# A nanobody against the growth inhibitor PemK

Let's begin with the surface that the nanobody covered. On the growth inhibitor PemK from Candidatus Kaiserbacteria, it was a patch of strands and loops with three kinds of chemistry: a greasy stretch rich in proline, a run of threonines ending in an isoleucine, and an edge lined with lysine and arginine.

Here is the target: MTDRRGDVVATLFPFADGVSAKKRPALICAGPWRVTSTIEVCWVVMITTTILKGWPGDLKVPDPTTAGLPVPSIIRTLKLACIDTRNITRTIGTLDKATLAAVQRNIQKRLRG

And here is the starting nanobody: QVQLVESGGGLVQPGGSLRLSCAASGFTFSDYAMNWYRQVPGQGLEWVTSINSGGLTDYADSVKGRFTVSRDNPKSTVSLQMNSLKPEDTGVYYCMALDYNDEFLVHWGQGTQVTVSS

Modelled complex:
């Protein structure tokens, strides 16, 4: 199993309305895990533009170019999803280890309450 | 055939103003975020400002309070009002269209030169 944590990917990402999925940039923050011989999943958090900032737990992407992001962007740690890795359409870049660790800490805080 | 055509560049004295325009065709303009970048001599491309489909904006710190981005969806144009221009604003200004919600589809213009000197 290749560690993919810190990869920035284009993937189908469900929105909170539950009706639509759009192809979005996302950060792999946990996994992948092979569930069966044919199913592999990972956890991702949504990436969006700084125009839409303001959610608790939002973190700036410090180097958008290395992450493969064309505009100033944020990682929305409250928008966590489990996805089938087959929904990943491409890998677009990588996030630095320090920022990945900060993302993971924000998720851990939410899990602990 | 996607096209973005910038105009309005030129030579201006420090403290002066210019208004850049970017005319778009070949795609559904109202679905895209529009962006301005600049290529400053001796540096890489620098993001300047963005405006999303709903009209929300963001600016680089170096231009906040001096530059204003706007869009006219019926005319498929985005504009950049640049006030209080400084010599360090000199560069080639590029318009870029982005659908952040659809696989990062990007389209670039060819640029317009802005020169700020006395």
């Amino acid at each position: 199993m290749t560690d993919r944590r810190g990869d920035v990917v284009a993937t189908l990402f469900p929105f909170a309305d539950g009706v639509s999925a759009k192809k979005r940039p996302a950060l792999i923050c946990a996994g992948p895990w092979r569930v069966t011989s044919t199913i592999e999943v990972c956890w991702v958090v949504m990436i969006t533009t700084t125009i839409l900032k303001g959610w608790p737990g939002d973190l700036k992407v410090p180097d958008p170019t290395t992450a493969g992001l064309p505009v100033p962007s944020i990682i929305r740690t409250l928008k966590l999803a489990c996805i089938d890795t087959r929904n990943i359409t491409r890998t677009i870049g990588t996030l630095d280890k320090a920022t990945l660790a900060a993302v993971q800490r924000n998720i851990q805080k939410r899990l602990r309450g | 055939q996607v096209q973005l055509v910038e105009s309005g560049g030129g030579l201006v004295q420090p403290g002066g103003s210019l208004r850049l325009s970017c005319a778009a065709s070949g795609f559904t303009f109202s679905d895209y975020a529009m962006n301005w970048y600049r290529q400053v001599p001796g540096q890489g491309l620098e993001w300047v400002t963005s405006i999303n489909s709903g009209g929300l904006t963001d600016y680089a710190d170096s231009v906040k309070g001096r530059f204003t981005v706007s869009r006219d969806n019926p005319k498929s144009t985005v504009s950049l009002q640049m006030n209080s221009l400084k010599p360090e604003d000199t560069g080639v200004y590029y318009c870029m269209a982005l659908d952040y919600n659809d696989e990062f589809l990007v389209h670039w213009g060819q640029g317009t030169q802005v020169t700020v000197s006395s």

Everything I'll describe was computed rather than measured, with each verdict on binding drawn from how the interface scored in a predicted structure. Residues are numbered sequentially along each chain, with no antibody numbering scheme.

At the start, the nanobody's framework residues Tyr37 and Trp47 met the target's Pro70 backbone and Pro72, respectively. CDR2 lay against the target's Thr50 and Ile51, while CDR3 reached from Pro70 and Val71 across to the basic residues Lys23, Arg24 and Arg90. Each variant was built on the best design so far, which I'll call the reference, and compared with it. Mutations always refer to the nanobody.

## Around the threonine run

We began with Y100S in CDR3, where the tyrosine had rested on the target's Thr48, Thr49 and Val71. The variant scored about level with the reference, which stayed in place. Serine only grazed the target's Arg24, but the nanobody's Glu103 gained a salt bridge to that arginine, which may have offset the lost packing.

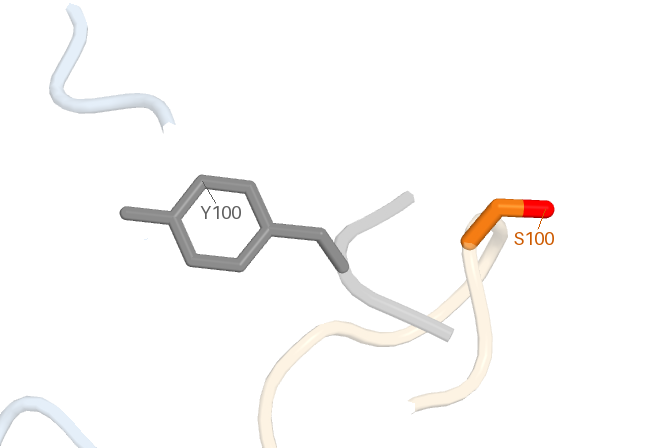
Y100S, with the old binder laid onto the new pose, the old side chain in gray and the new in orange; target residues, blue in these close-ups, are too distant to be drawn here. Only one of the repeated predictions is pictured each time, with dashes for its possible hydrogen bonds; only those that persist from model to model count as bonds in the text.

Next came L56F with Y100K. Leu56 in CDR2 had leaned on the target's Ile51, and Tyr100 on the threonines and Val71. Predicted affinity decreased, and the model could not place this variant reliably. A lysine near the target's basic edge might be repelled, but we cannot separate that from the extra bulk at position 56.

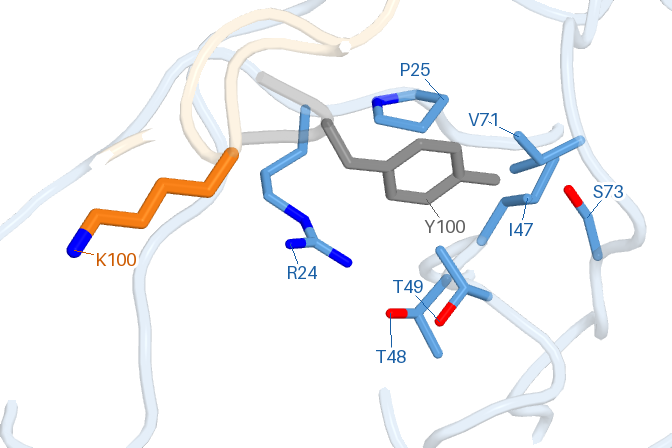
Y100K, with the variant laid onto the earlier design's pose, among target residues including Arg24, Thr48, Thr49 and Val71.

D58Y replaced a CDR2 aspartate that had hydrogen-bonded to the target's Thr50. This mutation was predicted to be harmful. With no dependable pose to inspect, I can only suggest that a large ring was a poor substitute for a short hydrogen-bond acceptor.

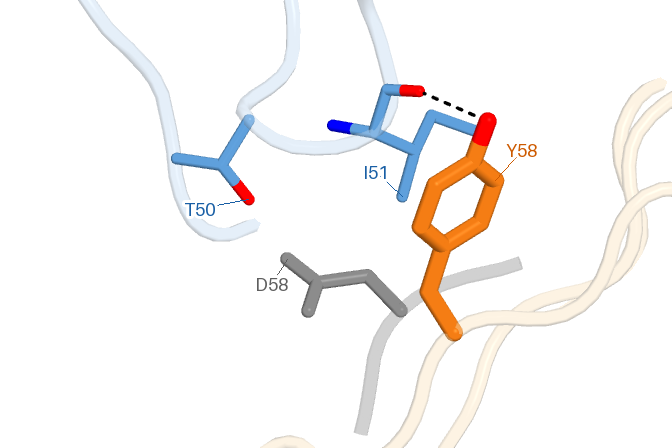
D58Y beside the target's Thr50 and Ile51.

Over in CDR1, A33L changed an alanine that had made no consistent contact with the target. The modelled interface improved greatly, and this variant became the reference. Leucine reached the target's Val71. Most likely it filled space that a methyl group could not, burying more nonpolar surface beside an existing contact.

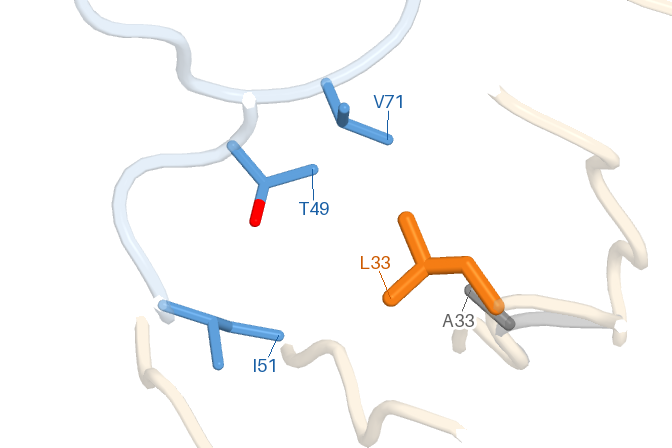
A33L with the target's Thr49, Ile51 and Val71.

With Leu33 in place, D58E lengthened the acid bonded to the target's Thr50 by one carbon. It came out behind in the prediction. Yet glutamate kept that hydrogen bond, added one to the target's Ile51 backbone and packed on both residues. Elsewhere, the nanobody's Phe104 lost the target's Ile92. Perhaps the longer side chain nudged the whole nanobody, but the local contacts do not explain the decline.

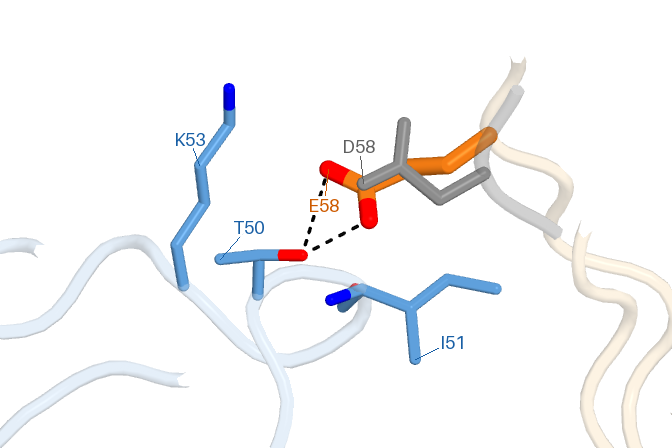
D58E near the target's Thr50, Ile51 and Lys53.

## CDR3 at the basic edge, and the residues facing Val71

Y100V and N101D were then made together. In the reference, Tyr100 covered the target's Pro25, Thr48, Thr49 and Val71 and hydrogen-bonded to Ser73. Asn101 touched the target's Lys22 and Arg24, with hydrogen bonds to Arg24 and the Lys23 backbone. Predicted affinity was essentially unchanged, and neither mutation was kept.

Valine gave up the ring's packing and made a backbone hydrogen bond to Arg24, while aspartate formed salt bridges with Lys22 and Arg24. The nanobody's Glu103 traded its salt bridge to Lys23 for a backbone bond there and contacts with the target's Ala10 and Thr89, and Phe104 lost Ile92. Gains and losses appear to have cancelled.

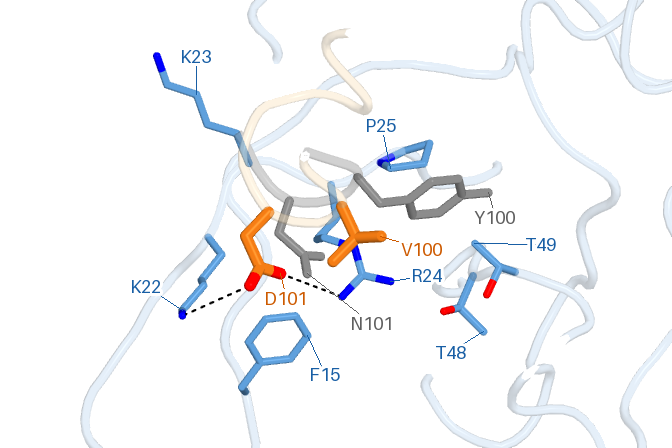
Y100V and N101D with target residues including Lys22, Lys23, Arg24 and Pro25.

Y100F simply removed the hydroxyl from the tyrosine, the group presumably bonded to the target's Ser73. It was predicted to be harmless, and the reference stood. Phenylalanine retained the ring's packing and also touched the target's Ile47, so the hydrogen bond seemed dispensable.

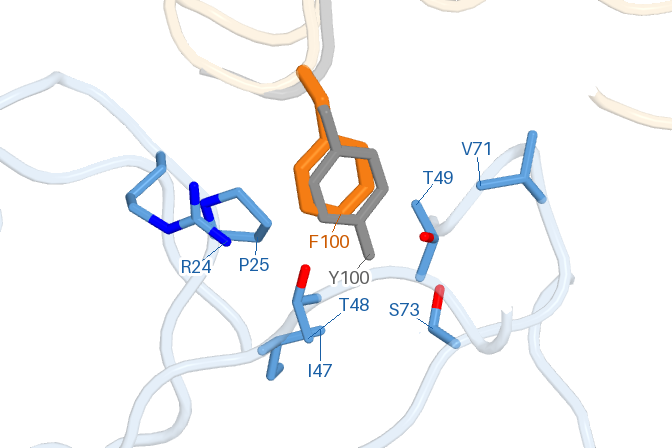
Y100F among target residues including Pro25, Ile47, Val71 and Ser73.

Then we had N35L in CDR1 with I51M in CDR2. Asn35 had only brushed the target's Val71, and the nanobody's Ile51 had only brushed the target residue that is also Ile51. The pair scored below the reference. Leucine now packed on Val71, methionine remained marginal, and the nanobody's Ser50 settled against the target's Ile51. Those contacts offer no explanation, although either mutation could have disturbed the nanobody's own packing.

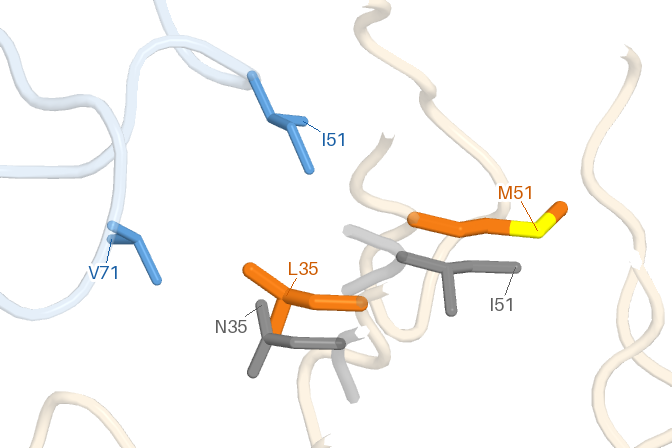
N35L and I51M with the target's Ile51 and Val71.

N101D also appeared alone, putting a charge on the asparagine that lay against the target's Lys22, Lys23 and Arg24. The prediction hardly moved, so the mutation was not carried forward. Aspartate made a salt bridge to Arg24 and still touched Lys22, but lost the backbone bond to Lys23. That looks like an even trade.

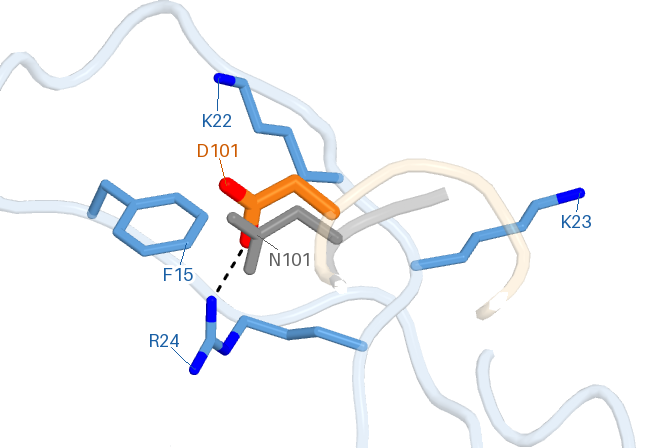
N101D beside the target's Phe15, Lys22, Lys23 and Arg24.

N35F with Y100N altered both the asparagine at the fringe of the target's Val71 and the tyrosine spanning Pro25, the threonines and Val71. The modelled interface deteriorated, and the pose shifted. Phe35 took up Val71, while Asn100 merely skimmed the target's Leu52. The nanobody's Leu33 moved from Val71 to the target's Ile51 and Leu52, Leu56 lost its packing, and Asp58 lost its bond to Thr50. Adding a ring in one place and removing one in another may have tipped the nanobody, though neither mutation can be blamed alone.

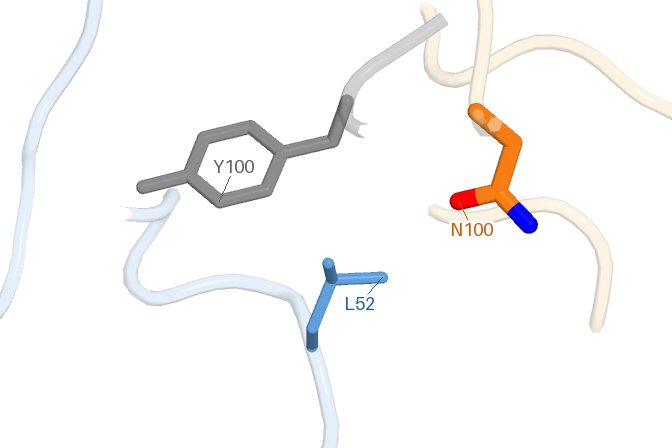
Y100N, with the old binder laid onto the new pose, near the target's Leu52.

## The proline patch and its neighbours

F104I changed a CDR3 phenylalanine that had spread over the target's Pro25, Leu69, Pro70 and Ile92. Predicted affinity increased, giving us a new reference with Leu33 and Ile104. Isoleucine kept only the prolines, but neighbouring Glu103 gained packing on the target's Ala10 and hydrogen bonds to Thr89 and the Lys23 backbone. The smaller side chain may have let the loop seat better. Those Glu103 contacts had appeared before without a net benefit, though, so they are probably only part of the story.

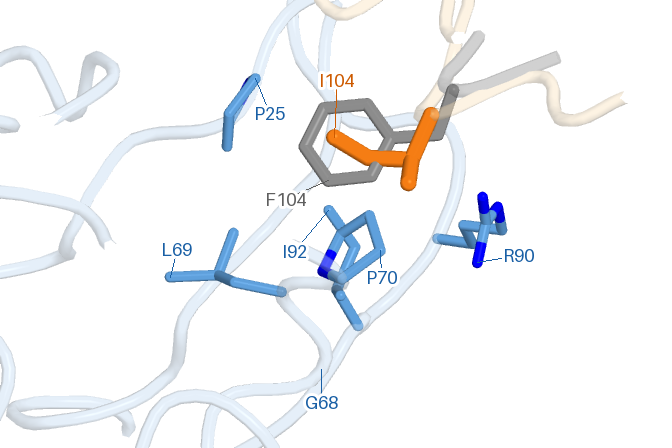
F104I with target residues including Pro25, Leu69, Pro70 and Ile92.

In CDR2, S50Y replaced a serine in faint contact with the target's Ile51 and Val71. The variant fell behind the reference in the prediction. Locally, the tyrosine looked attractive: it packed on the target's Thr49, Ile51 and Val71 and hydrogen-bonded to Thr50 and the Pro72 backbone. But the nanobody's Glu103 lost Ala10 and its backbone bond to Lys23, suggesting that bulk here unseated CDR3.

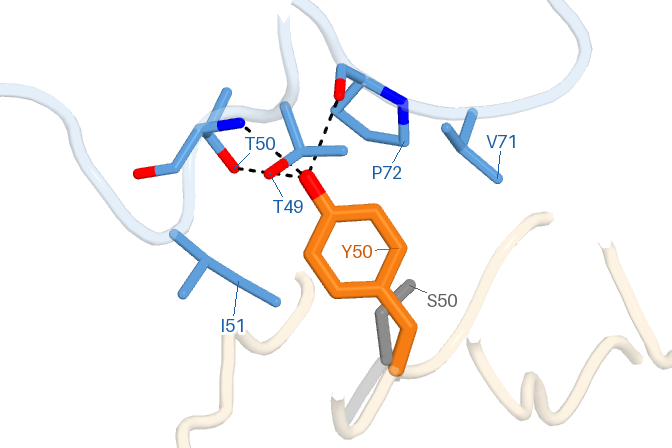
S50Y among the target's Thr49, Thr50, Ile51, Val71 and Pro72.

D58W exchanged the aspartate bonded to the target's Thr50 for tryptophan. Predicted affinity dropped sharply, and no trustworthy binding geometry emerged. Taken with tyrosine and glutamate, this suggests that position 58 had little tolerance for anything longer than aspartate, even with the charge preserved.

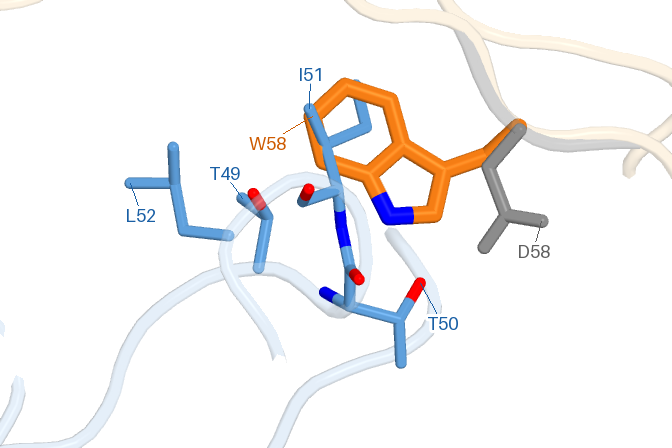
D58W, with the variant laid onto the earlier design's pose, beside the target's Thr49, Thr50, Ile51 and Leu52.

## Along the CDR3 loop

Y100V was now tried alone. In this reference, the tyrosine lay across the target's Pro25, Ile47, Thr48, Thr49 and Val71 and bonded to Ser73. The mutation was predicted to be harmful. Valine made only glancing contact with the target's Lys22. The nanobody's Glu103 gained a salt bridge to Arg24 but lost its packing on Ala10 and Lys23 and its bond to Thr89. Small residues had been tolerated here alongside Phe104, so the ring may have mattered more once position 104 was isoleucine.

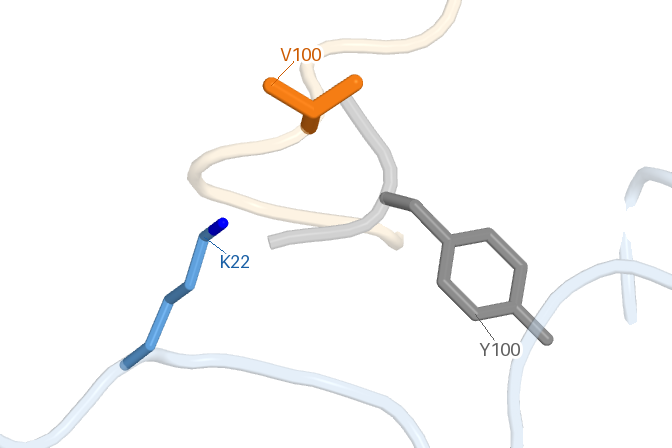
Y100V, with the old binder laid onto the new pose, near the target's Lys22.

Y100F and N101D were then combined, changing that same tyrosine and an asparagine that touched the target's Lys22 and hydrogen-bonded to Arg24. The pair came out ahead in the prediction and became the reference. Phe100 kept the ring's packing and extended it to the target's Leu69. Asp101 had both the salt bridge to Arg24 and the backbone bond to Lys23, although Glu103 lost its salt bridge to Arg90. Each mutation had been neutral alone, before Ile104 arrived. The benefit could therefore reflect their pairing, or one of them suiting the altered loop.

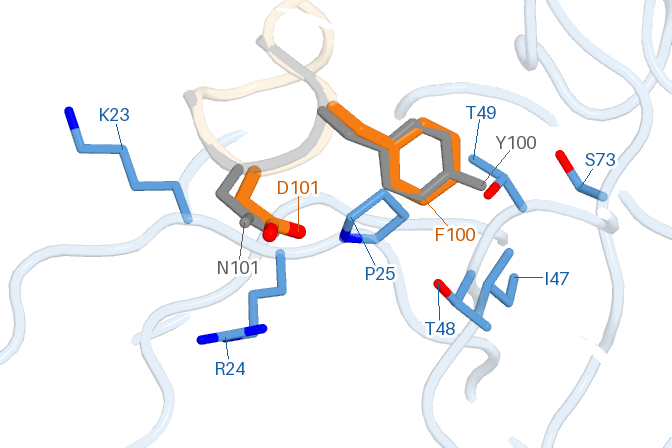
Y100F and N101D with target residues including Lys23, Arg24, Pro25 and Ile47.

N52Q came with E103Y. Asn52 in CDR2 had rested on the target's Ile51. Glu103 had packed on the target's Ala10, Lys23 and Arg90, with a hydrogen bond to Thr89 and backbone bonds to Lys23 and Arg90. This variant scored far below the reference. Glutamine hardly reached the target's Ile51 and Leu52, and tyrosine turned toward Pro25, Leu69 and Pro70. The nanobody's Phe100 lost Leu69 and Ile104 lost Pro25, while Asp102 picked up a salt bridge to Lys23. The new ring plausibly abandoned a polar anchor and crowded its neighbours, although N52Q may have contributed.

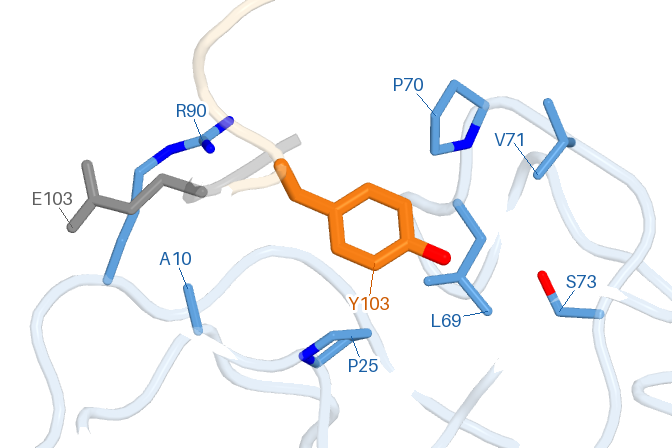
E103Y with target residues including Pro25, Leu69, Pro70 and Arg90.

E103N with I104F changed that same glutamate and restored phenylalanine where isoleucine had sat on the target's Pro25 and Pro70. The modelled interface deteriorated. Asparagine preserved the hydrogen bonds but no longer packed on Ala10 or Arg90. Phenylalanine regained the target's Leu69 and Ile92, while the nanobody's Leu98 lost Pro70 and Phe100 lost Leu69 and Val71. This fits the idea that a ring at 104 hindered the loop's seating, but the missing charge at 103 could also have mattered.

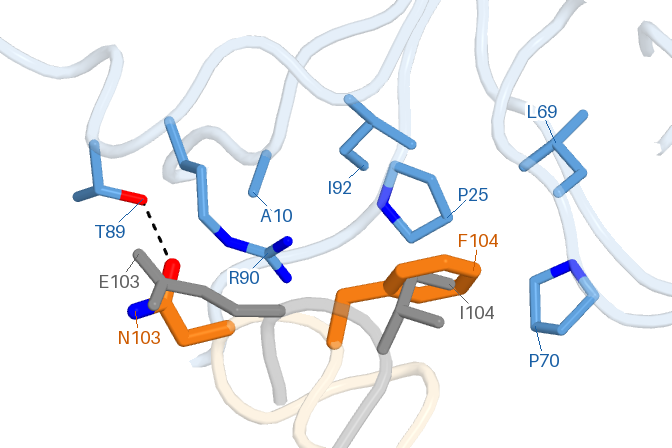
I104F and E103N among target residues including Pro25, Leu69, Pro70, Thr89 and Arg90.

## What the surface asked for

The best design carried A33L, Y100F, N101D and F104I. It scored far above the starting nanobody, and its interface was predicted with confidence.

Here is its sequence: QVQLVESGGGLVQPGGSLRLSCAASGFTFSDYLMNWYRQVPGQGLEWVTSINSGGLTDYADSVKGRFTVSRDNPKSTVSLQMNSLKPEDTGVYYCMALDFDDEILVHWGQGTQVTVSS

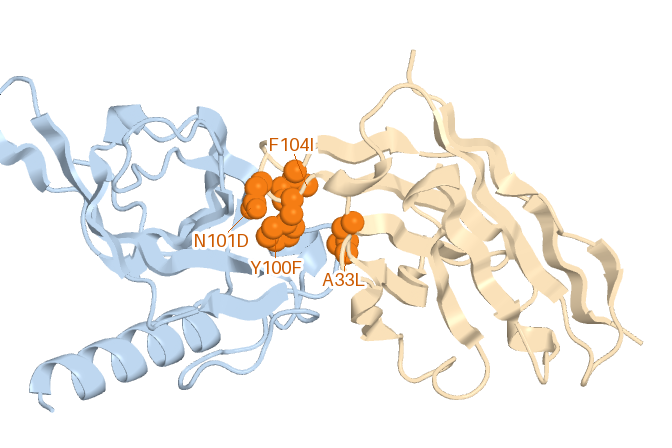
The whole final complex, with the target in pale blue, the binder in pale orange and the side chains that differ from the start as orange spheres.

So what should you take away? Over the target's Pro25, Pro70 and Val71, the predictions favored nonpolar side chains of the right size: leucine at the nanobody's position 33, isoleucine at 104 and, alongside that isoleucine, an aromatic ring at 100. Tyr37, Trp47, Met96 and Leu98 completed the cover of the Pro70 to Pro72 stretch, though they were never varied.

At the target's basic edge, the predictions favored keeping Glu103 with its hydrogen bonds, and favored Asp101 against Arg24 in the company of Phe100 and Ile104. At the target's Thr50, they preferred the short Asp58 to every replacement tried, with the nanobody's Asn52 and Leu56 resting on Ile51 nearby.

They argued against larger residues at the nanobody's positions 50 and 58 and, less certainly because those mutations came in pairs, against bulk at 35, lysine at 100 and tyrosine at 103. Above all, the predictions favored side chains that let the rest of the interface stay seated, even over ones that made more contacts of their own.